Designing a nanobody against a DUF4357 domain

An aspartate on one of the target's helices lies at the heart of this binding site, with the nanobody's CDR3 loop gathered around it. The target is a DUF4357 domain-containing protein from Pseudomonadota. Everything here is computed rather than measured: the complex structures are predictions, and effects on binding are judged from them.

Target sequence: MKKQSILHCDIKGLKARGYLVPNGFLVLKGSEAVHAERPSVKKWPWPRNMRQKLLEDGALIDKDVRLEFTEDVEFSSPSAAAAVIHGGHTNGLTAWKDWKGKTLKDMGSV

Starting nanobody: QVQLQESGGGLVQAGGSLKLSCTASGLTDDIIALGWFRQIARKKREFVASISRSRGRTNYLDSVKGRFIISRDDAKNTLYLQMNSLKPEDTAVYYCAAAWFRRKSYSESQYAYWGQGTQVTVSS

A model of the two together, with the target as the first chain:
Amino acid sequence: MKKQSILHCDIKGLKARGYLVPNGFLVLKGSEAVHAERPSVKKWPWPRNMRQKLLEDGALIDKDVRLEFTEDVEFSSPSAAAAVIHGGHTNGLTAWKDWKGKTLKDMGSV
Amino acid sequence: QVQLQESGGGLVQAGGSLKLSCTASGLTDDIIALGWFRQIARKKREFVASISRSRGRTNYLDSVKGRFIISRDDAKNTLYLQMNSLKPEDTAVYYCAAAWFRRKSYSESQYAYWGQGTQVTVSS
């Protein structure tokens, strides 16, 4: 597996880290996710359902004011990973940024 | 909607072979892997084999490794489990499943969609 630059997803003071993998996205152990789900899950429930599965699995744990990844977790896409972290549908191409603040969308345009 | 349907179960004598099929419809891009589980009577459902949708990486339960072969045919949207050298302890209901995420440690909670199951009975 070819290593990629570490990407960051920051929301409400929480920090998540990950990188692209072949046909997917790997979120690193210790990454944080918002505790509360966005209202959009009433219409688009799969981010809530996925977070529920991760909590049930133990890959995500409840730390009261935030959720935390207990080990590295591979998702099918940057958007799936970002949706878990944000608590709702999220565009992963704009949510994940390098240390300069450059998004995945910006990098794909190069 | 993701729908999974198993077929190919039945009665077979010990030492025999059987090939299970799982037709999948409505698979979405959020599915990262497909797999087979089994439920032996009076026991918890256990992982049997998985295959990633990218690169075709496979994983197997140790007790079936070398005897069972997982594969897929993307053109037919079908997952297979070739079971060789069957033993009475392989008797179980076999389930096809699709996973939303993966991590090193196996767990059935990684699998969001499940088939109804197909019975495999291995007689001595």

Numbering runs sequentially along each chain, not by an antibody scheme. The aspartate is the target's D57, which meets the binder's F101, R103, S107, S109 and Q110. Nearby, a target strand running from V73 to F75 faces CDR1 and CDR3. Every substitution is in the binder, and each trial is compared with the baseline, the best design so far.

What happens with F101L and S107P together? In CDR3, F101 packs between the target's helix (K53, L54, D57) and strand (V73, F75), while S107 hydrogen bonds to D57.

Result: Predicted affinity is much lower, and no reliable bound pose emerges. Leucine offers less surface than the ring and proline has no hydroxyl, so either could be responsible.

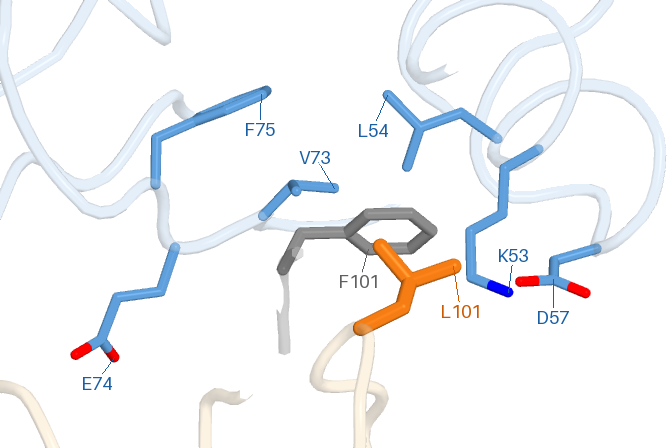
F101L beside the target's K53, L54, D57, V73 and F75, with the old side chain in gray, the new one in orange and target residues in blue. Throughout, dashed lines are the polar contacts of just the one model drawn; the text follows the consensus of the predictions, so the two can differ.

How do F101V and S107T fare? They replace the same ring between helix and strand, and the same serine bonded to D57.

Result: The pair is predicted to impair binding severely, again without a trustworthy pose. Threonine retains a hydroxyl, so suspicion falls on the small valine, though the two are not separated.

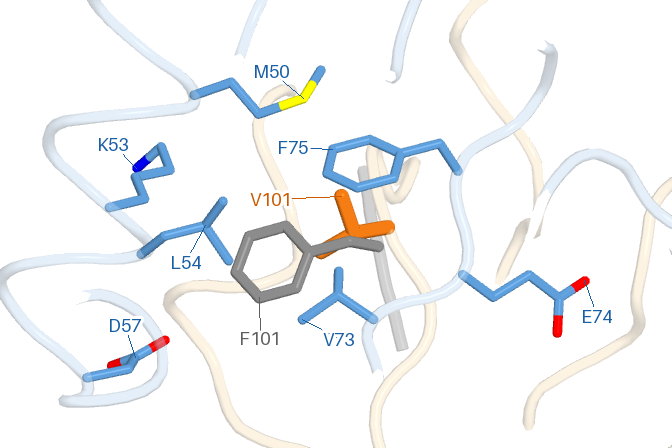
F101V among the target's M50, K53, L54, D57, V73 and F75.

What about D30N with R55G? D30 in CDR1 only grazes the target's S76, and R55 in CDR2 rests against P22.

Result: Predicted affinity is higher, and this becomes the baseline. N30 packs against the target's M50, G55 makes no lasting contact, and the binder's R57 gains a salt bridge to E74. A neutral amide may sit more comfortably than a carboxylate beside methionine, and losing R55 may let CDR2 settle differently. Neither can be credited alone.

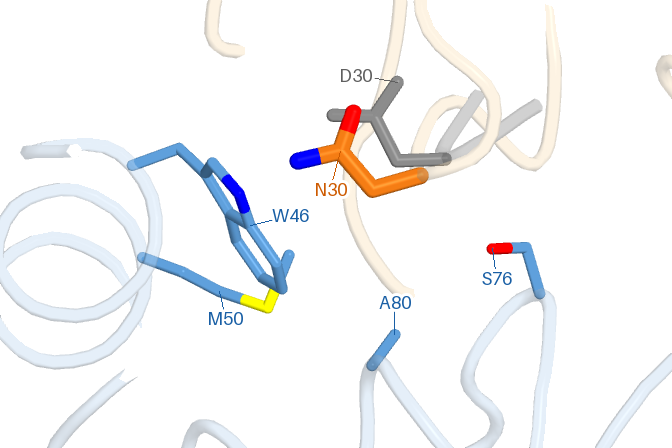
D30N near the target's W46, M50, S76 and A80.

What do R102I and Y111F do in CDR3? R102 has a backbone-to-backbone hydrogen bond with the target's E74, though its original salt bridge there is absent in this baseline. Y111 has a backbone hydrogen bond with K53.

Result: Together they are predicted to improve binding, and both are carried forward. I102 preserves the bond to E74, while F111 only brushes K53. Isoleucine favors an extended backbone, which may suit pairing with a strand, but the contacts show no obvious gain.

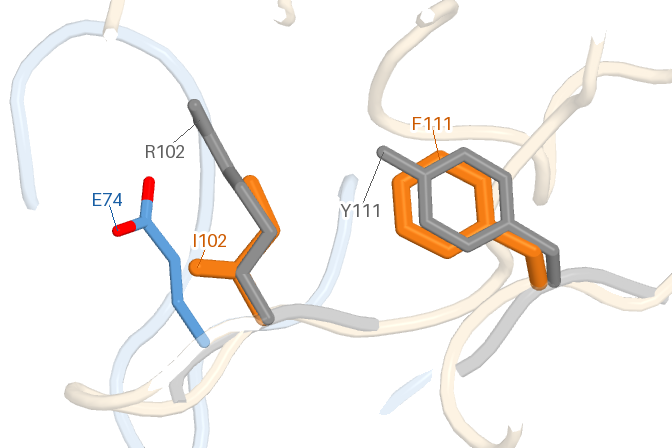
R102I and Y111F, with the target's E74.

Does D29A make a difference? D29 in CDR1 has a backbone hydrogen bond with the target's S76.

Result: Predicted affinity is about the same, and the baseline stands. A29 makes the same bond, which suggests the carboxylate contributes little.

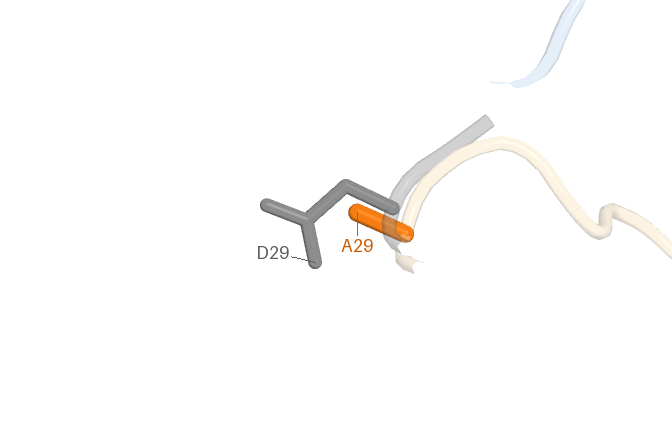
D29A, with no target residue close enough to be drawn.

What is the effect of K104S? This CDR3 lysine makes only glancing contact with the target's E71.

Result: No real change in binding is predicted, so K104 stays. Serine is just as loosely engaged. Opposite charges near each other apparently count for little without a steady contact.

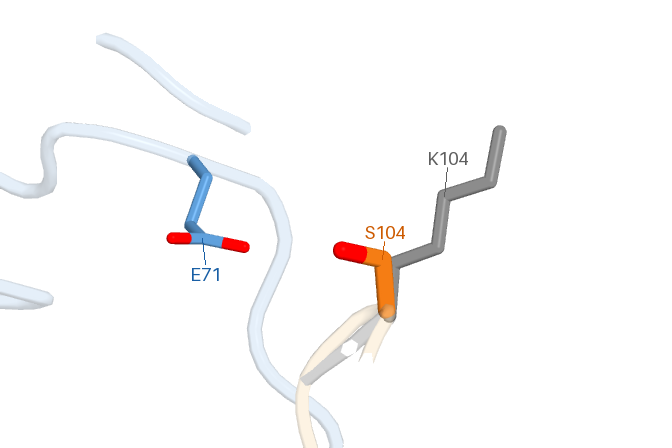
K104S beside the target's E71.

How does the design respond to I32Y and Y106F? I32 in CDR1 lies against the target's E74, F75 and S76, while Y106 in CDR3 has no persistent contact.

Result: Predicted affinity is lower, and neither is kept. Y32 retains that packing, reaches N23 and hydrogen bonds to E74, while F106 remains uninvolved. The added contacts evidently do not cover some other cost of the pair.

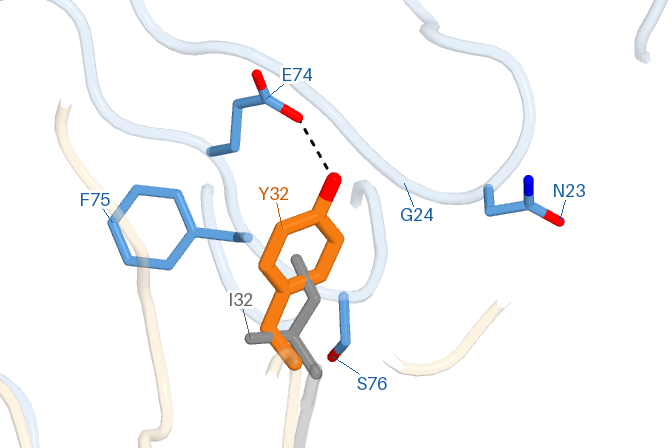
I32Y with the target's N23, G24, E74, F75 and S76.

What does T28N do? T28 sits in CDR1 and has no steady contact with the target.

Result: This substitution is predicted to improve binding and joins the baseline. N28 has no steady contact either, so the interface does not explain the gain. An effect on the shape of CDR1 is one possibility.

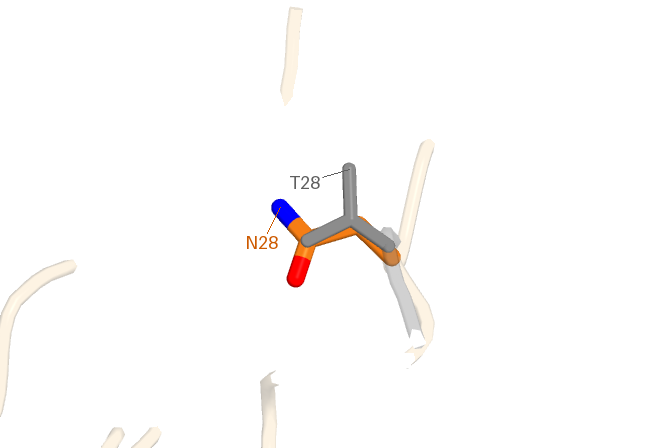
T28N, with no target residue close enough to be drawn.

What happens with F101L by itself? The ring being replaced touches the target's K53, L54, D57, V73 and F75.

Result: Predicted affinity is far lower, and the complex has no dependable pose. This substitution is enough to cause the loss even with S107 intact. Since leucine is also hydrophobic, the site probably needs the size and flat shape of the ring.

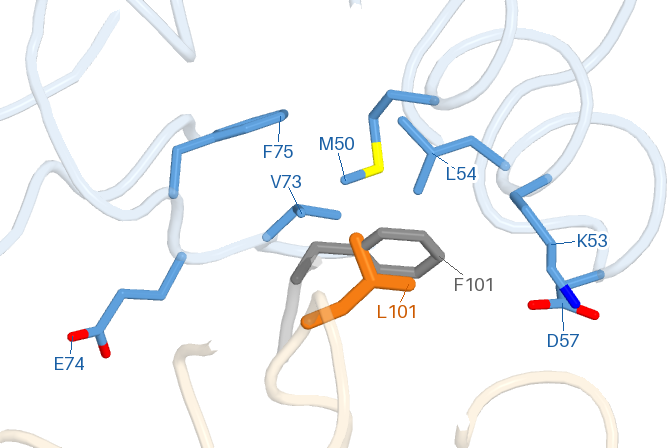
F101L among the target's M50, K53, L54, D57, V73 and F75.

And I32Y by itself? The isoleucine packs along the target's E74, F75 and S76.

Result: It is predicted to impair binding and is set aside. Y32 touches the same residues and hydrogen bonds to E74, and F111 gains a backbone bond to K53. The contacts alone do not account for the drop. Perhaps the larger ring fits awkwardly against the strand, or its hydroxyl does not repay the cost of displacing water from E74.

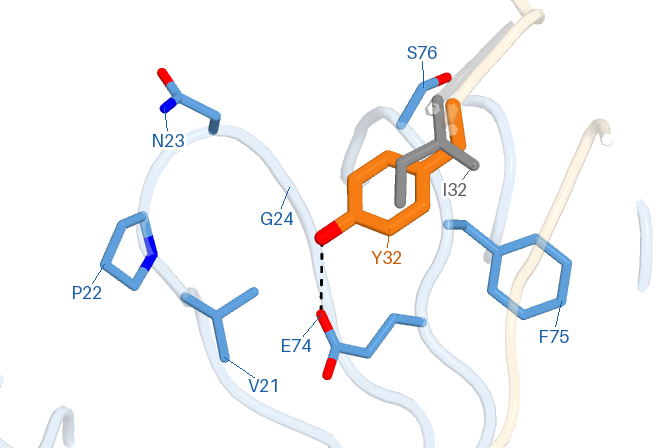
I32Y with the target's V21 to G24 and E74 to S76.

What if D29A accompanies I32Y? Both are in CDR1, where D29 bonds through its backbone to the target's S76 and I32 covers E74 to S76.

Result: Predicted affinity is lower. A29 keeps its bond, Y32 adds contact with G24 and a hydrogen bond to E74, and S109 and F111 gain backbone bonds to K53. As D29A was neutral earlier, tyrosine is the likelier cause.

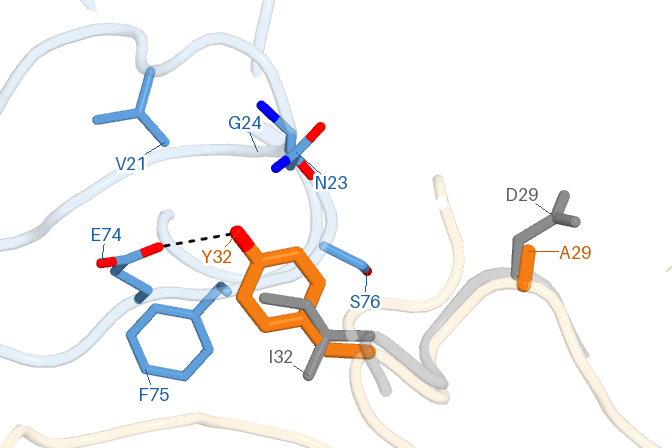
I32Y and D29A, with the target's V21, N23, G24 and E74 to S76.

How does I32Y combine with K104S? I32 sits against the target's E74 to S76, and K104 just reaches E71.

Result: The combination is predicted to impair binding sharply. Y32 bonds to E74 and S104 forms hydrogen bonds with E71, but S107 loses its bond to D57. CDR3 may be shifting toward E71 at the expense of a more useful contact.

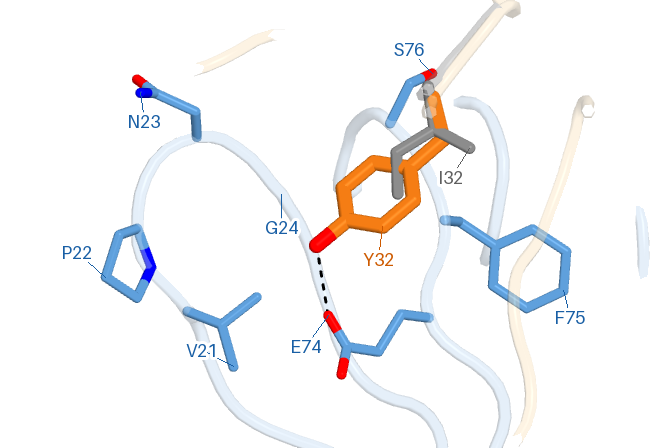
I32Y near the target's N23, E74, F75 and S76.

What comes of I32Y with S107T? I32 packs against the target's E74 to S76, and S107 hydrogen bonds to D57.

Result: Predicted affinity is lower than the baseline's. Y32 bonds to E74 and T107 keeps the bond to D57. I102 gains packing against E74 and F111 a backbone bond to K53, while R103 stops packing against D57. The outcome resembles I32Y alone, so threonine may be tolerated.

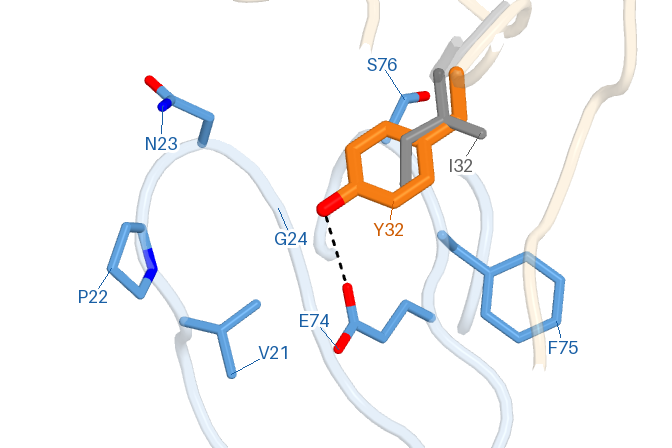
I32Y alongside the target's P22, N23 and E74 to S76.

How do I32Y and Y106F behave now that the baseline includes N28? As before, I32 meets the target's E74 to S76 and Y106 has no regular partner.

Result: This time predicted affinity is much lower. Y32 again reaches N23 and bonds to E74, and F106 stays out of contact. F111 gains a backbone bond to K53, but the bond from S107 to D57 disappears. Y106 might help to hold its neighbor in position.

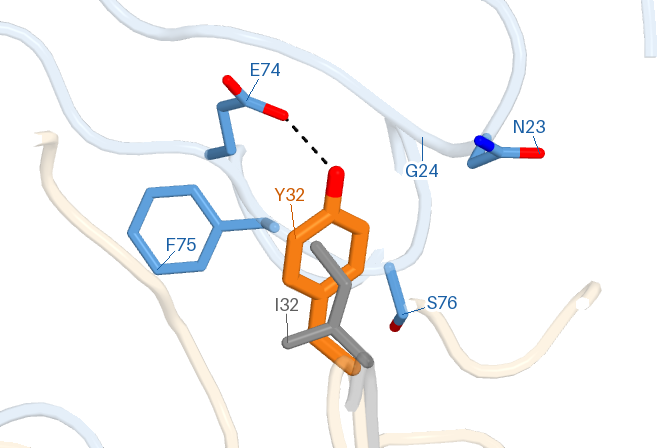
I32Y next to the target's N23, G24, E74, F75 and S76.

What does the reversion F111Y do? F111 in CDR3 has only slight contact with the target's K53.

Result: Restoring the hydroxyl is predicted to impair binding, so F111 stays. Y111 touches K53 just as lightly, leaving the reason unclear. Phenylalanine is favored in this background, which suggests it contributed to the earlier gain alongside R102I.

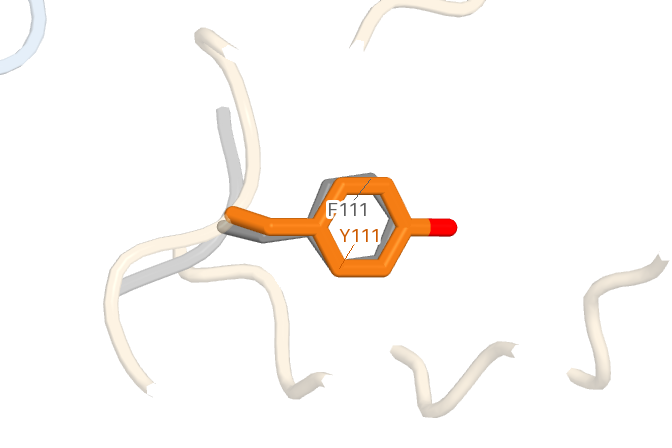
F111Y, with no target residue close enough to be drawn.

What about I32Y with S105R? I32 rests on the target's E74 to S76, while S105 in CDR3 has no stable contact.

Result: Predicted affinity is lower. Y32 reaches G24 and bonds to E74, I102 packs against E74, and F111 gains a backbone bond to K53. R105 merely skims E71, so its charge seems to do little to offset the tyrosine.

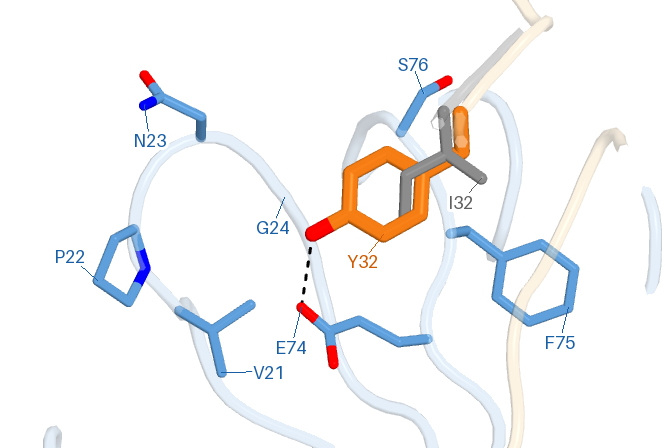
I32Y amid the target's V21 to G24 and E74 to S76.

Does S52T change anything? S52 in CDR2 lightly touches the target's N23.

Result: Predicted affinity is essentially unchanged, and the baseline remains. T52 makes no steady contact, while F111 picks up a backbone bond to K53. The touch on N23 appears dispensable.

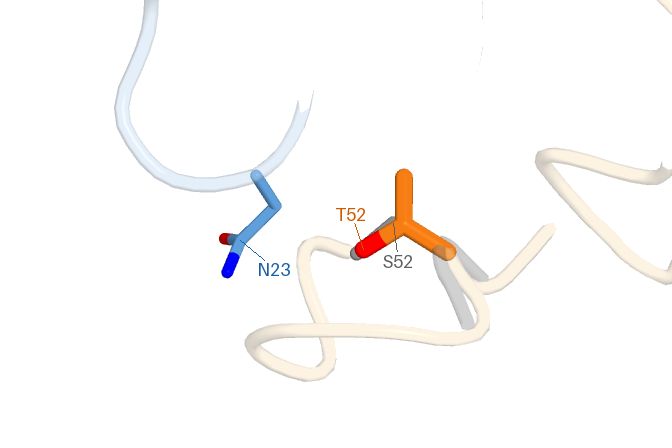
S52T beside the target's N23.

How does I32Y fare with R53L? I32 packs against the target's E74 to S76, and the binder's R53, in CDR2, has no consistent contact.

Result: A large loss of binding is predicted. Y32 bonds to E74, L53 stays out of contact, and S109 and F111 gain backbone bonds to the target's K53. These contacts do not explain why the loss exceeds that of I32Y alone. The arginine may support the loop or add useful charge near an acidic surface.

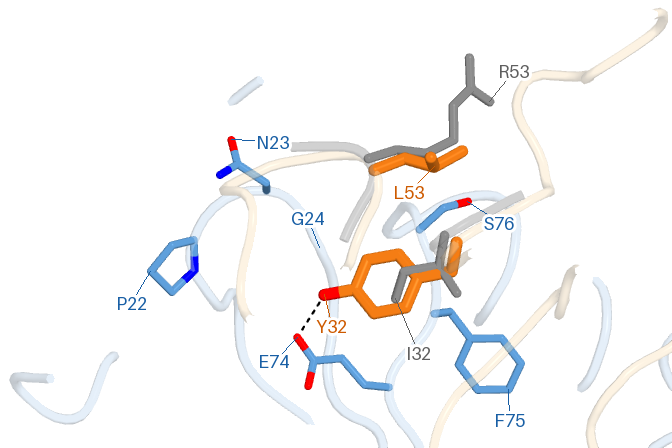
I32Y and R53L, with the target's P22 to G24 and E74 to S76.

What do I31F and R57W do together? I31 in CDR1 grazes the target's S76, and the binder's R57 in CDR2 forms a salt bridge with E74.

Result: Predicted affinity is far lower, and neither is adopted. F31 still only grazes S76, and W57 has no steady contact. N30 loses the target's M50 and W100 loses N49, although F101 gains M50 and R103 bonds to the backbone of D57. Losing the salt bridge is a plausible cause, but the bulkier F31 could also be disturbing the fit.

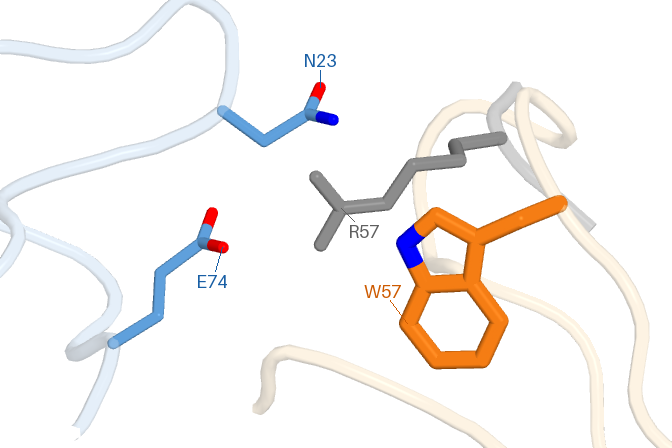
R57W near the target's N23 and E74.

The best design overall carries T28N, D30N, R55G, R102I and Y111F. Its modelled interface is confident, and its predicted affinity is much higher than that of the starting nanobody.

Final nanobody: QVQLQESGGGLVQAGGSLKLSCTASGLNDNIIALGWFRQIARKKREFVASISRSGGRTNYLDSVKGRFIISRDDAKNTLYLQMNSLKPEDTAVYYCAAAWFIRKSYSESQFAYWGQGTQVTVSS

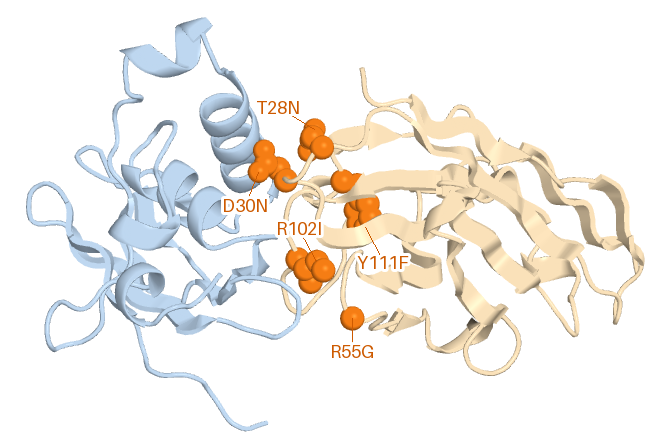
The final complex, with the target in pale blue, the binder in pale orange and side chains that differ from the start as orange spheres.

So what does this target want? The predictions favor phenylalanine at binder position 101, filling the space between the target's helix and strand. Beside it, W100 covers the target's N49, M50 and K53, and the neutral N30 lies against W46 and M50. The target's acidic residues take positive or hydroxyl partners: R103 for D57 and E71, S107 and S109 for D57, and the binder's R57 for E74. Of these, W100, R103 and S109 were never varied, so their roles rest on the modelled contacts.

Binder positions 29 and 102 bond through the backbone and can carry uncharged side chains. The predictions also favor the compact I32 against the target's E74 to S76, phenylalanine over tyrosine at 111, and asparagine over threonine at 28. They argue against smaller aliphatic residues at 101, tyrosine at 32, and combinations that give up the binder's R57 salt bridge or S107 hydrogen bond. On this surface, extra hydrogen bonds often accompany lower predicted affinity, so they are a poor guide on their own.